Designing a nanobody against a bacterial carrier domain

Our starting design is a 124-residue nanobody, and its target is a carrier domain-containing protein from bacteria.

Target sequence: MQNAETANSELFKDVVQLIVEAVNLRGVDASTLTPETSLREGGLELDSIDILEIVVTIEHRYGVKIANAEDGKKHFRNLGSIAEFVRQHRVQP

Starting nanobody: QVQLQQSGGGLVQAGGSLRLSCAASGRTSSISAVGWFRQAPGKEREFVGGIEMESGGTTYADSVRGRFTISRDDAKATVYLQMNSLKPEDTAVYYCATFEMNVDDDGIPVYIIWGQGTQVTVSS

Predicted complex (target, then binder):
């Protein structure tokens, strides 16, 4: 029986792996990435092309809509907020 | 408010070249990046390449690296995708997308505006 904490951890790992693959993060050990890791300064330091690619990839992979959303900016604060958005919208009836 | 008009697609034989245009109008100074994506029938939309407007830096998918080149004409607010050595596998509807990213206290708001798409068909 899989508990909710294990399922959430697996989703976070999936989202991180998707991001790492999409933008080819050189010199970054994926195991060091945490929910608090920022996409920009002080974190992954992704440029605008990287973020564009990530948004399009996540929307397609998980069937969610992030860009142009009223609260979309809260989801691109860090890795954790992206994963939480996917969790809430992918599993909601 | 940005609006995009694409042009330049069509039918070409393998080994040929095409240049796609993505002309922007409206408040174009806020655009952070322009990306090119493509989608073949029955396949997922995939990233082709992009240009970051501030630095001029370009990025390309492995499948097109060395064959496709992105350039821009700032006076015309237009980004180009030069496609050389075309293969039948490049057949798809090609989309340009503008990306605006603003940072503020609550996070990073993201806006994407898509062009209407243009068909590229490469015959063998």
């Amino acid at each position: 029986m899989q508990n909710a904490e294990t399922a959430n951890s697996e989703l976070f790992k999936d989202v991180v792996q998707l991001i790492v693959e999409a933008v080819n993060l050189r010199g970054v050990d994926a195991s060091t990435l945490t929910p608090e890791t920022s996409l920009r300064e002080g974190g992954l330091e992704l440029d605008s092309i990287d973020i564009l690619e990530i948004v399009v990839t996540i929307e397609h992979r998980y069937g969610v809509k992030i860009a142009n959303a009223e609260d979309g900016k809260k989801h691109f604060r860090n890795l954790g907020s992206i994963a939480e958005f996917v969790r809430q919208h992918r599993v909601q009836p | 408010q940005v609006q995009l008009q694409q042009s330049g697609g069509g039918l070409v034989q393998a080994g040929g070249s095409l240049r796609l245009s993505c002309a922007a109008s409206g408040r174009t100074s806020s655009i952070s990046a322009v990306g090119w994506f493509r989608q073949a029938p029955g396949k997922e939309r995939e990233f082709v390449g992009g240009i970051e407007m501030e630095s001029g830096g370009t990025t390309y998918a492995d499948s097109v690296r060395g064959r496709f080149t992105i350039s821009r004409d700032d006076a015309k607010a237009t980004v180009y995708l030069q496609m050389n050595s075309l293969k039948p596998e490049d057949t798809a509807v090609y989309y340009c997308a503008t990306f605006e990213m603003n940072v503020d206290d609550d996070g990073i708001p993201v806006y994407i505006i898509w062009g209407q798409g243009t068909q590229v068909t490469v015959s063998s």

Residues are numbered sequentially along each chain, not by an antibody scheme. Every structure here is a computer model, and every outcome is a prediction drawn from those models, not a measurement.

The nanobody sits against the target helix running from S48 to H60. Its framework residues F37, F47 and W114 cover target I49, L52, E53 and V56, while A33 in CDR1 and E52 and T59 in CDR2 gather around target I49. CDR3 meets the helix through F99, M101 and I112, then reaches the neighbouring loops, forming backbone hydrogen bonds and a salt bridge from its D104 to target K73. Each trial makes replacements in the nanobody and is compared with the baseline, the best design up to that point.

Trial 1. Would G50T hurt the binder's grip on the target? Result: Yes, it is predicted to weaken binding. G50 in CDR2 only grazes target I49, and the threonine grazes target L52 instead. The pose shifts: CDR3 picks up contacts, but binder A33 leaves target S48 and I49. A side chain here may crowd the helix.

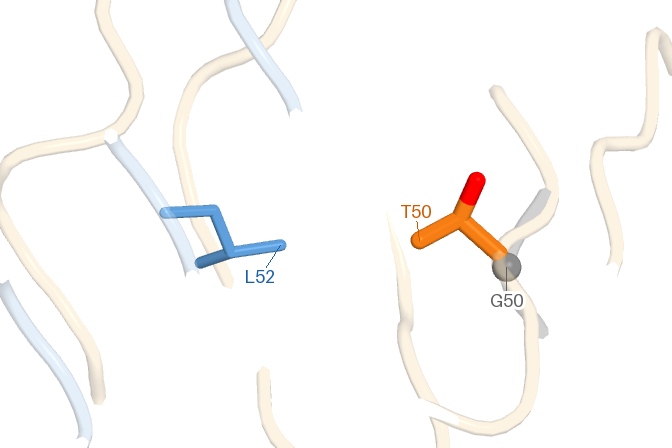
G50T near target L52, with the old binder laid onto the new pose, the old residue in gray, the new one in orange and the target in blue. These views use one predicted model apiece and draw its polar contacts as dashes; the discussion ignores those that don't recur across predictions.

Trial 2. How does predicted affinity change with F99I? Result: It rises. In CDR3, F99 lies against target S48, I51 and L52, and isoleucine keeps the two hydrophobic partners. Binder V110 and Y111 also gain contacts. The smaller, branched side chain may fit this patch more comfortably than a ring. F99I enters the baseline.

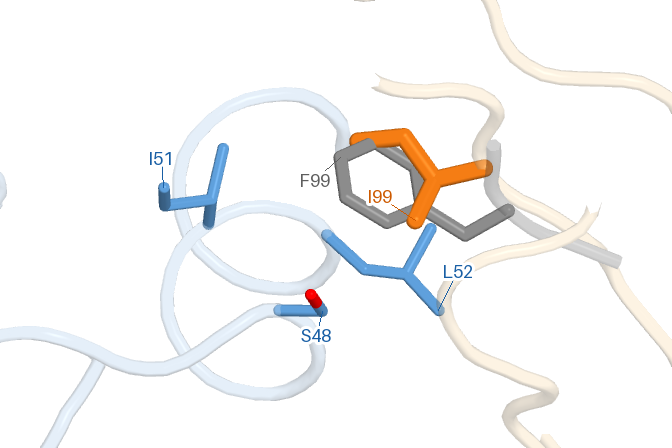
F99I beside target S48, I51 and L52.

Trial 3. Does a variant with E52D and V110I gain or lose affinity? Result: Neither; predicted affinity is conserved. In CDR2, aspartate, like glutamate, touches target I49 and leaves a negative charge near target D47. In CDR3, isoleucine keeps valine's contacts with target I51, V55 and F76, dropping only G72. Both replacements preserve the chemistry, and neither is kept.

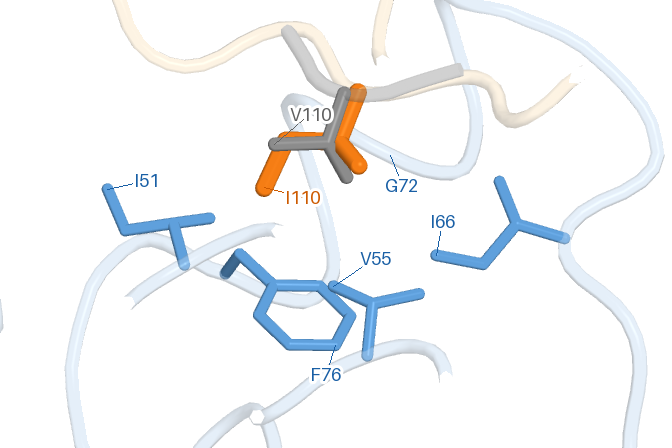
V110I among target I51, V55, I66, G72 and F76.

Trial 4. Does the binder hold the target better with G35I and D106W? Result: No, it is predicted to bind far worse. G35 in CDR1 hardly reaches target L52, whereas isoleucine presses on I49 and L52. In CDR3, tryptophan rests on target R77 but gives up the aspartate's K73 contact and backbone hydrogen bond to R77. Binder D104 loses its salt bridge too. Added bulk may be the trouble, though we cannot say at which site.

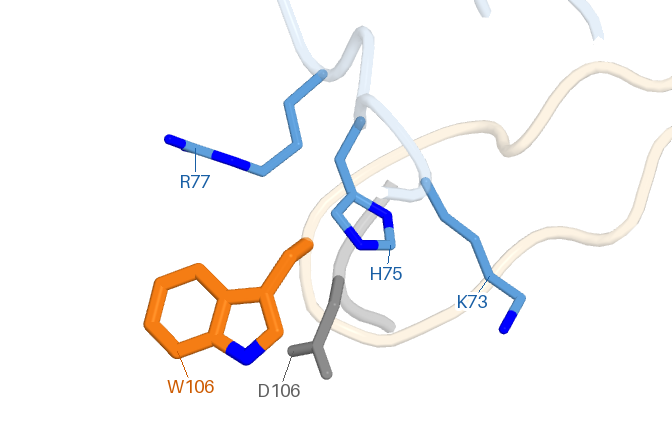
D106W with target K73, H75 and R77.

Trial 5. What should we expect from G50N? Result: Binding is likely to be severely impaired. Glycine sits just within reach of target I49, but with asparagine the model finds no reliable arrangement of the complex, so there are no new contacts to read. As with threonine, lack of room is a plausible cause.

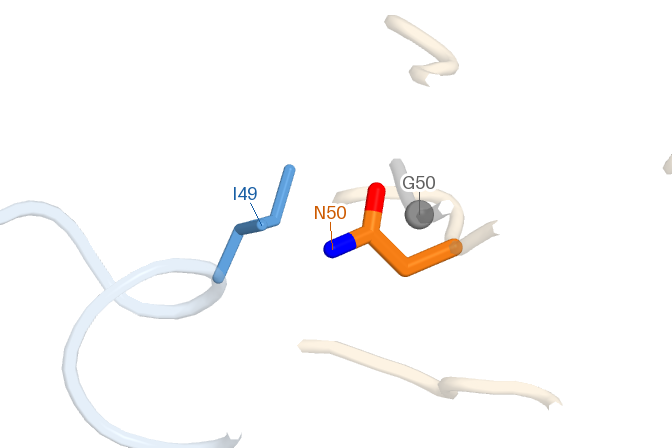
G50N and target I49.

Trial 6. Would E52Y loosen the binder's hold? Result: Yes, predicted binding weakens. Tyrosine removes the like-charge pairing with target D47, hydrogen-bonds to that residue and still touches target I49. All of this looks favorable, so the contacts do not explain the loss.

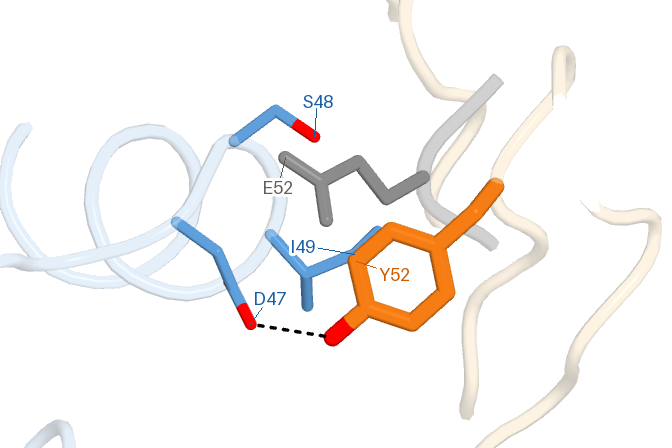
E52Y beside target D47, S48 and I49.

Trial 7. What happens to predicted affinity with Y111H? Result: It holds steady. Y111 in CDR3 lies along target A67, N68 and A69. Histidine touches only N68 but adds a hydrogen bond to it. Gains and losses elsewhere may also balance, and the baseline stands.

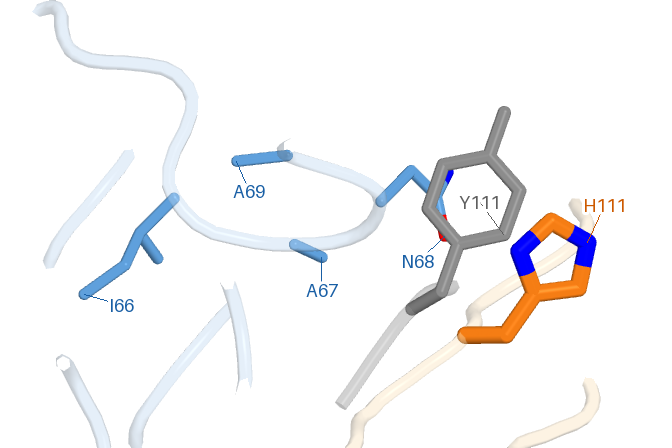
Y111H alongside target I66, A67, N68 and A69.

Trial 8. Is affinity gained or lost with P109A? Result: The model predicts a gain. The CDR3 proline rests on target K73, while alanine has no consistent partner. Next door, however, binder I108 now lies against target F76 and forms a backbone-to-backbone hydrogen bond with it. Removing proline's constraint may let the loop settle there, even as V110 and Y111 shed contacts. P109A joins F99I in the baseline.

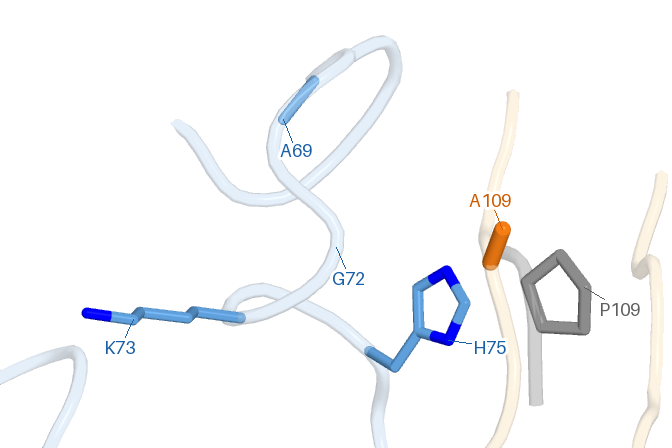
P109A near target A69, G72, K73 and H75.

Trial 9. Is binding any better with Y111N? Result: No, it is predicted to be about the same. In this baseline, tyrosine only brushes target N68, and asparagine does likewise. Together with histidine, this suggests that the ring at 111 contributes little. The tyrosine stays.

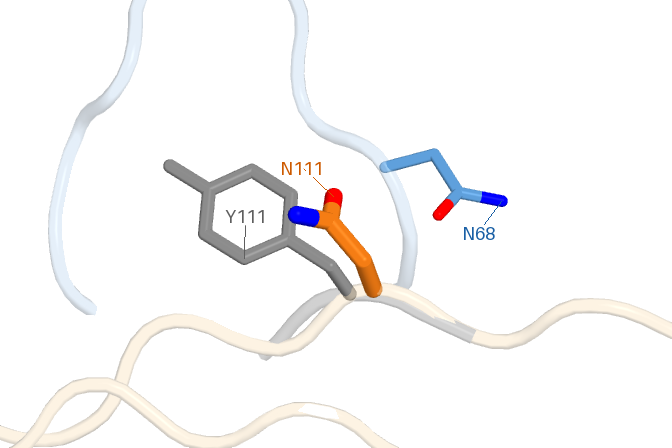
Y111N next to target N68.

Trial 10. How should G50F compare with the baseline? Result: Binding is likely to be much poorer. A large ring replaces a glycine that scarcely meets target I49, and no dependable pose emerges. Polar and hydrophobic side chains have now both fared badly here, which points to space as the limit.

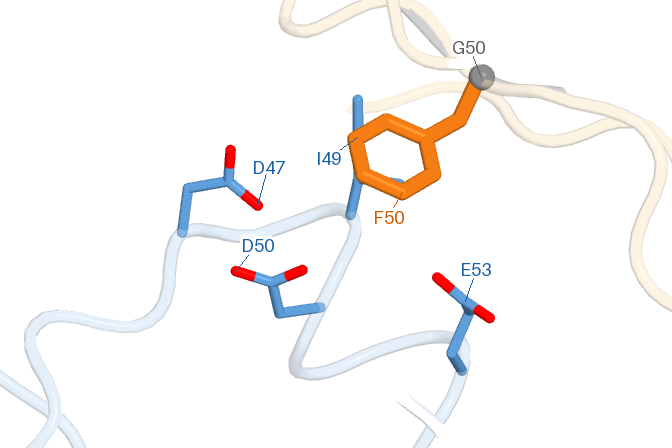
G50F, with the variant laid onto the earlier design's pose, near target D47, I49, D50 and E53.

Trial 11. Would V110I on its own hurt the grip? Result: No, predicted binding holds steady. Isoleucine retains valine's backbone hydrogen bond with target N68 and adds contact with V55, A67 and F76. Meanwhile binder I108 switches its backbone bond from target F76 to K73. Extra hydrophobic contact brings no clear benefit, so valine remains.

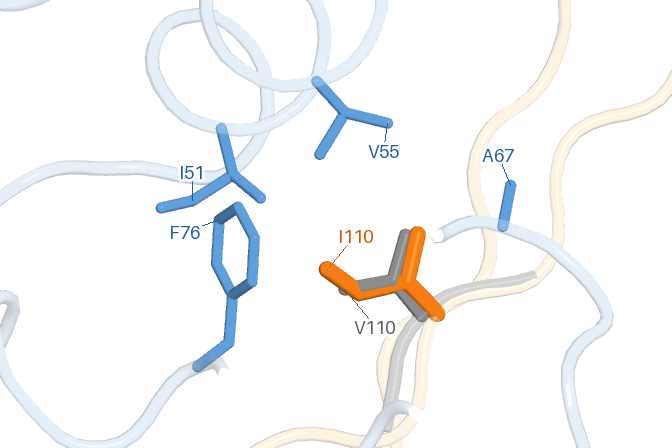
V110I among target I51, V55, A67 and F76.

Trial 12. Which way does predicted affinity move with A33P? Result: It falls. Proline keeps alanine's contacts with target S48 and I49 and adds L52. Farther off, binder I108 loses its packing against target F76, and V110 its backbone bond with N68. A bulkier, stiffer residue in CDR1 may alter how the whole binder seats.

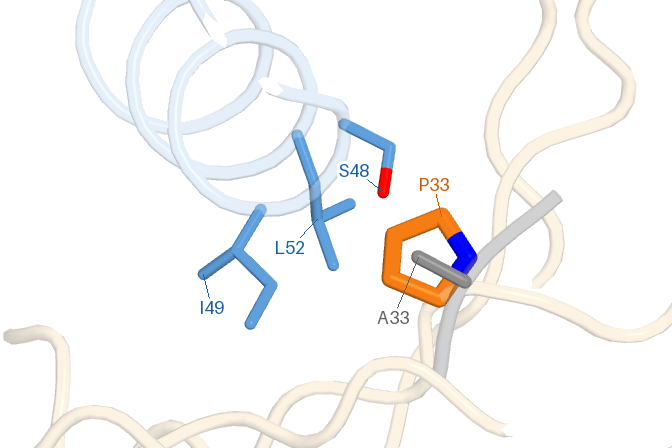
A33P against target S48, I49 and L52.

Trial 13. Do T59I and I108M together add or cost affinity? Result: Neither; computed affinity is maintained. Isoleucine at 59 touches target I49, just as threonine does. Methionine at 108 trades target R40 for I51 and stays against F76, though without the backbone bond. Hydrophobic contact with F76 may be enough. Neither replacement is carried forward.

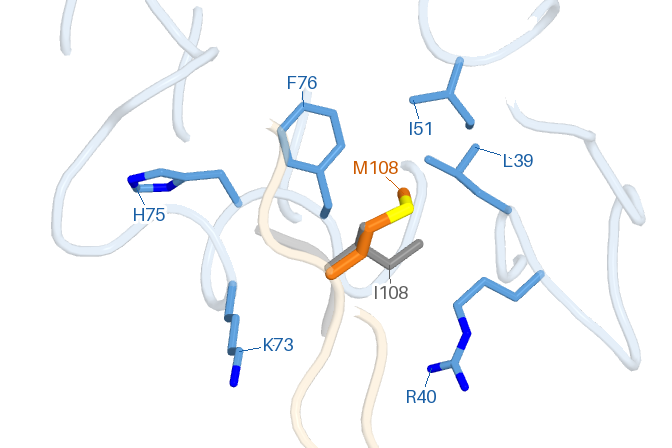
I108M with target L39, R40, I51, K73, H75 and F76.

Trial 14. Does the binder do better with I51T? Result: No, predicted binding is about the same. The binder's own I51, in CDR2, makes only glancing contact with target I49, as does threonine. A residue so marginal to the interface apparently tolerates a more polar side chain. The baseline is unchanged.

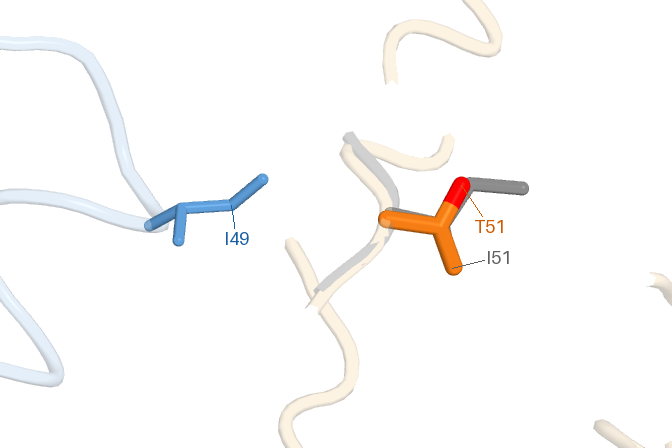
Binder replacement I51T near target I49.

Trial 15. What is the outlook for I108H? Result: Binding is likely to be impaired. Histidine keeps isoleucine's contact with target R40 but loses both the packing and the backbone bond with F76. Since the methionine variant holds steady without that bond, the lost hydrophobic contact is the likelier cause.

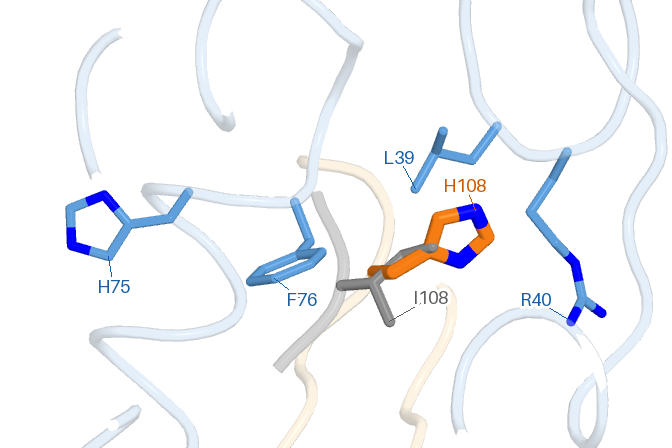
I108H near target L39, R40, H75 and F76.

Trial 16. Would G50V with E52Y weaken the grip? Result: Yes, predicted binding drops sharply. In the baseline, G50 skims target I49, while E52 touches I49 and hydrogen-bonds to target S48. The variant cannot be placed with confidence. E52Y alone is harmful in an earlier baseline, as is every other side chain tried at 50, so both may contribute.

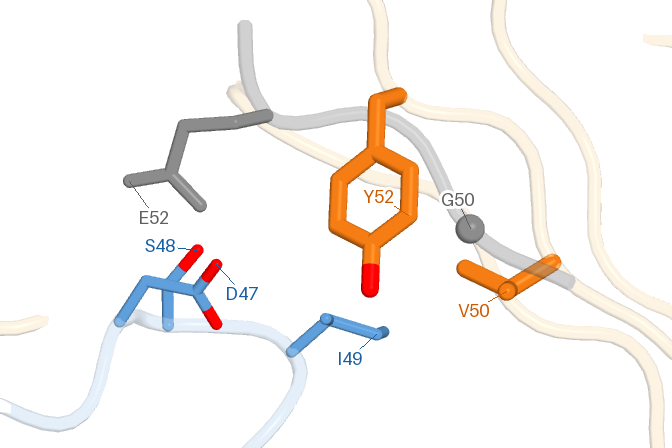
E52Y and G50V with target D47, S48 and I49.

Trial 17. What do I99F and V110P do to predicted affinity? Result: It falls. The restored phenylalanine adds target S48 to the I51 and L52 contacts. Proline meets target I51, V55, G72 and F76 but, having no backbone NH, cannot donate a hydrogen bond, and the link to N68 disappears. Binder I108 and I112 lose backbone bonds too. Either undoing F99I or disturbing the loop could be responsible.

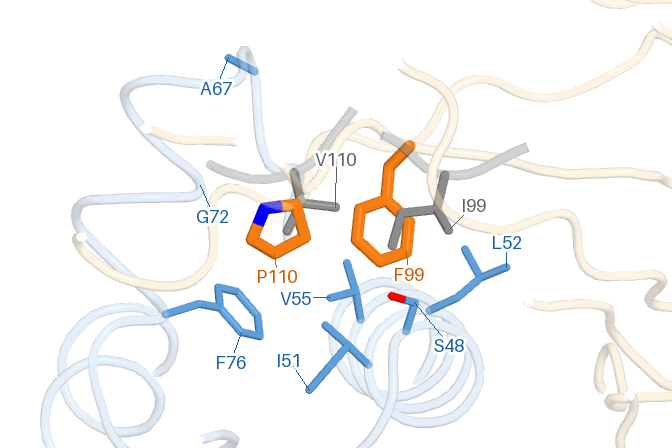
V110P and I99F with target S48, I51, L52, V55, A67, G72 and F76.

Trial 18. Does I112R gain or lose affinity against the baseline? Result: Neither; affinity is expected to be conserved. I112 in CDR3 nestles against target L52, V55 and A67. Arginine exchanges that packing for a salt bridge with target E59 and keeps the backbone bond to N68. The exchange appears roughly even, and isoleucine stays.

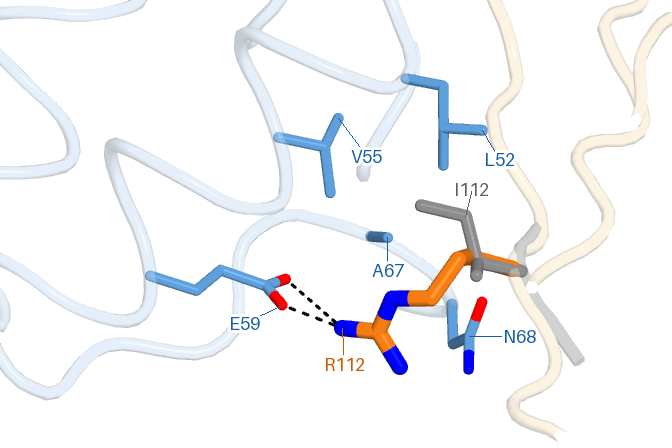
I112R among target L52, V55, E59, A67 and N68.

Trial 19. Does the binder bind better with A33G and D106S? Result: Yes, better, by prediction. Glycine eases away from target S48 and I49, where alanine sits snugly. Serine at 106 forms a backbone hydrogen bond to target R77, which the aspartate barely reaches in this baseline. More room by the helix or a better-seated CDR3 could explain the gain, but neither replacement is tested alone. Both are kept.

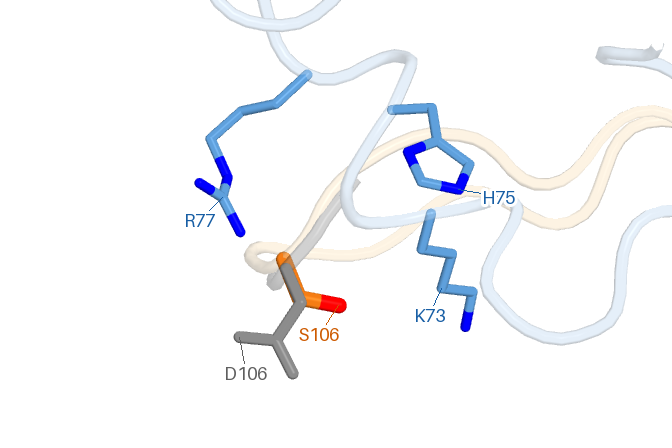
D106S beside target K73, H75 and R77.

The best design overall carries A33G, F99I, D106S and P109A. Its modelled interface is confident, and it is predicted to bind far better than the starting nanobody.

Final nanobody: QVQLQQSGGGLVQAGGSLRLSCAASGRTSSISGVGWFRQAPGKEREFVGGIEMESGGTTYADSVRGRFTISRDDAKATVYLQMNSLKPEDTAVYYCATIEMNVDDSGIAVYIIWGQGTQVTVSS

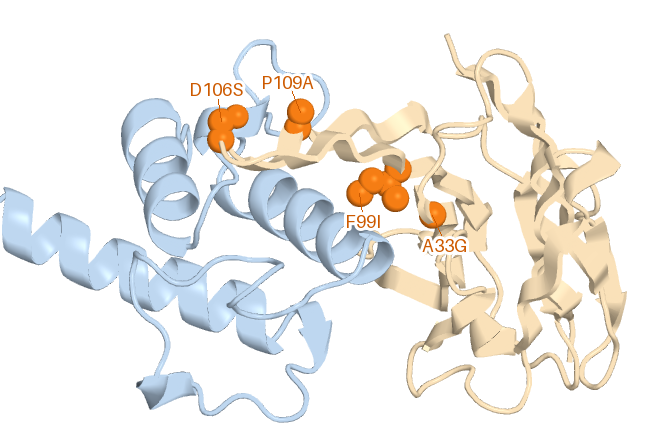
The whole final complex, with the target in pale blue, the binder in pale orange and the side chains that differ from the start as orange spheres.

So what does this target want from a binder? The predictions favor hydrophobic cover for its helix at I49, I51, L52, V55 and V56. Binder F37, F47, I99, M101, I112 and W114 supply it, with isoleucine preferred to phenylalanine at 99. Polar contacts border this patch: binder S32 and E52 bond to target S48, E44 to H60, and N102 and D104 to K73. Several of these positions are never varied, so their role rests on the model alone.

In CDR3, the predictions favor an aliphatic side chain at 108 against target F76, alanine over proline at 109, and valine or isoleucine at 110, in a loop that makes backbone bonds to target N68, F76 and R77. Glycine at 33 and serine at 106 are favored as a pair. Binder positions 51 and 111 appear tolerant, and 112 can trade packing for a salt bridge.

Above all, the predictions argue for keeping glycine at 50. They also disfavor proline at 33, tyrosine at 52, histidine at 108, and the pairs G35I with D106W and I99F with V110P. Added contacts often bring no predicted gain here, and every change that is kept makes a side chain smaller.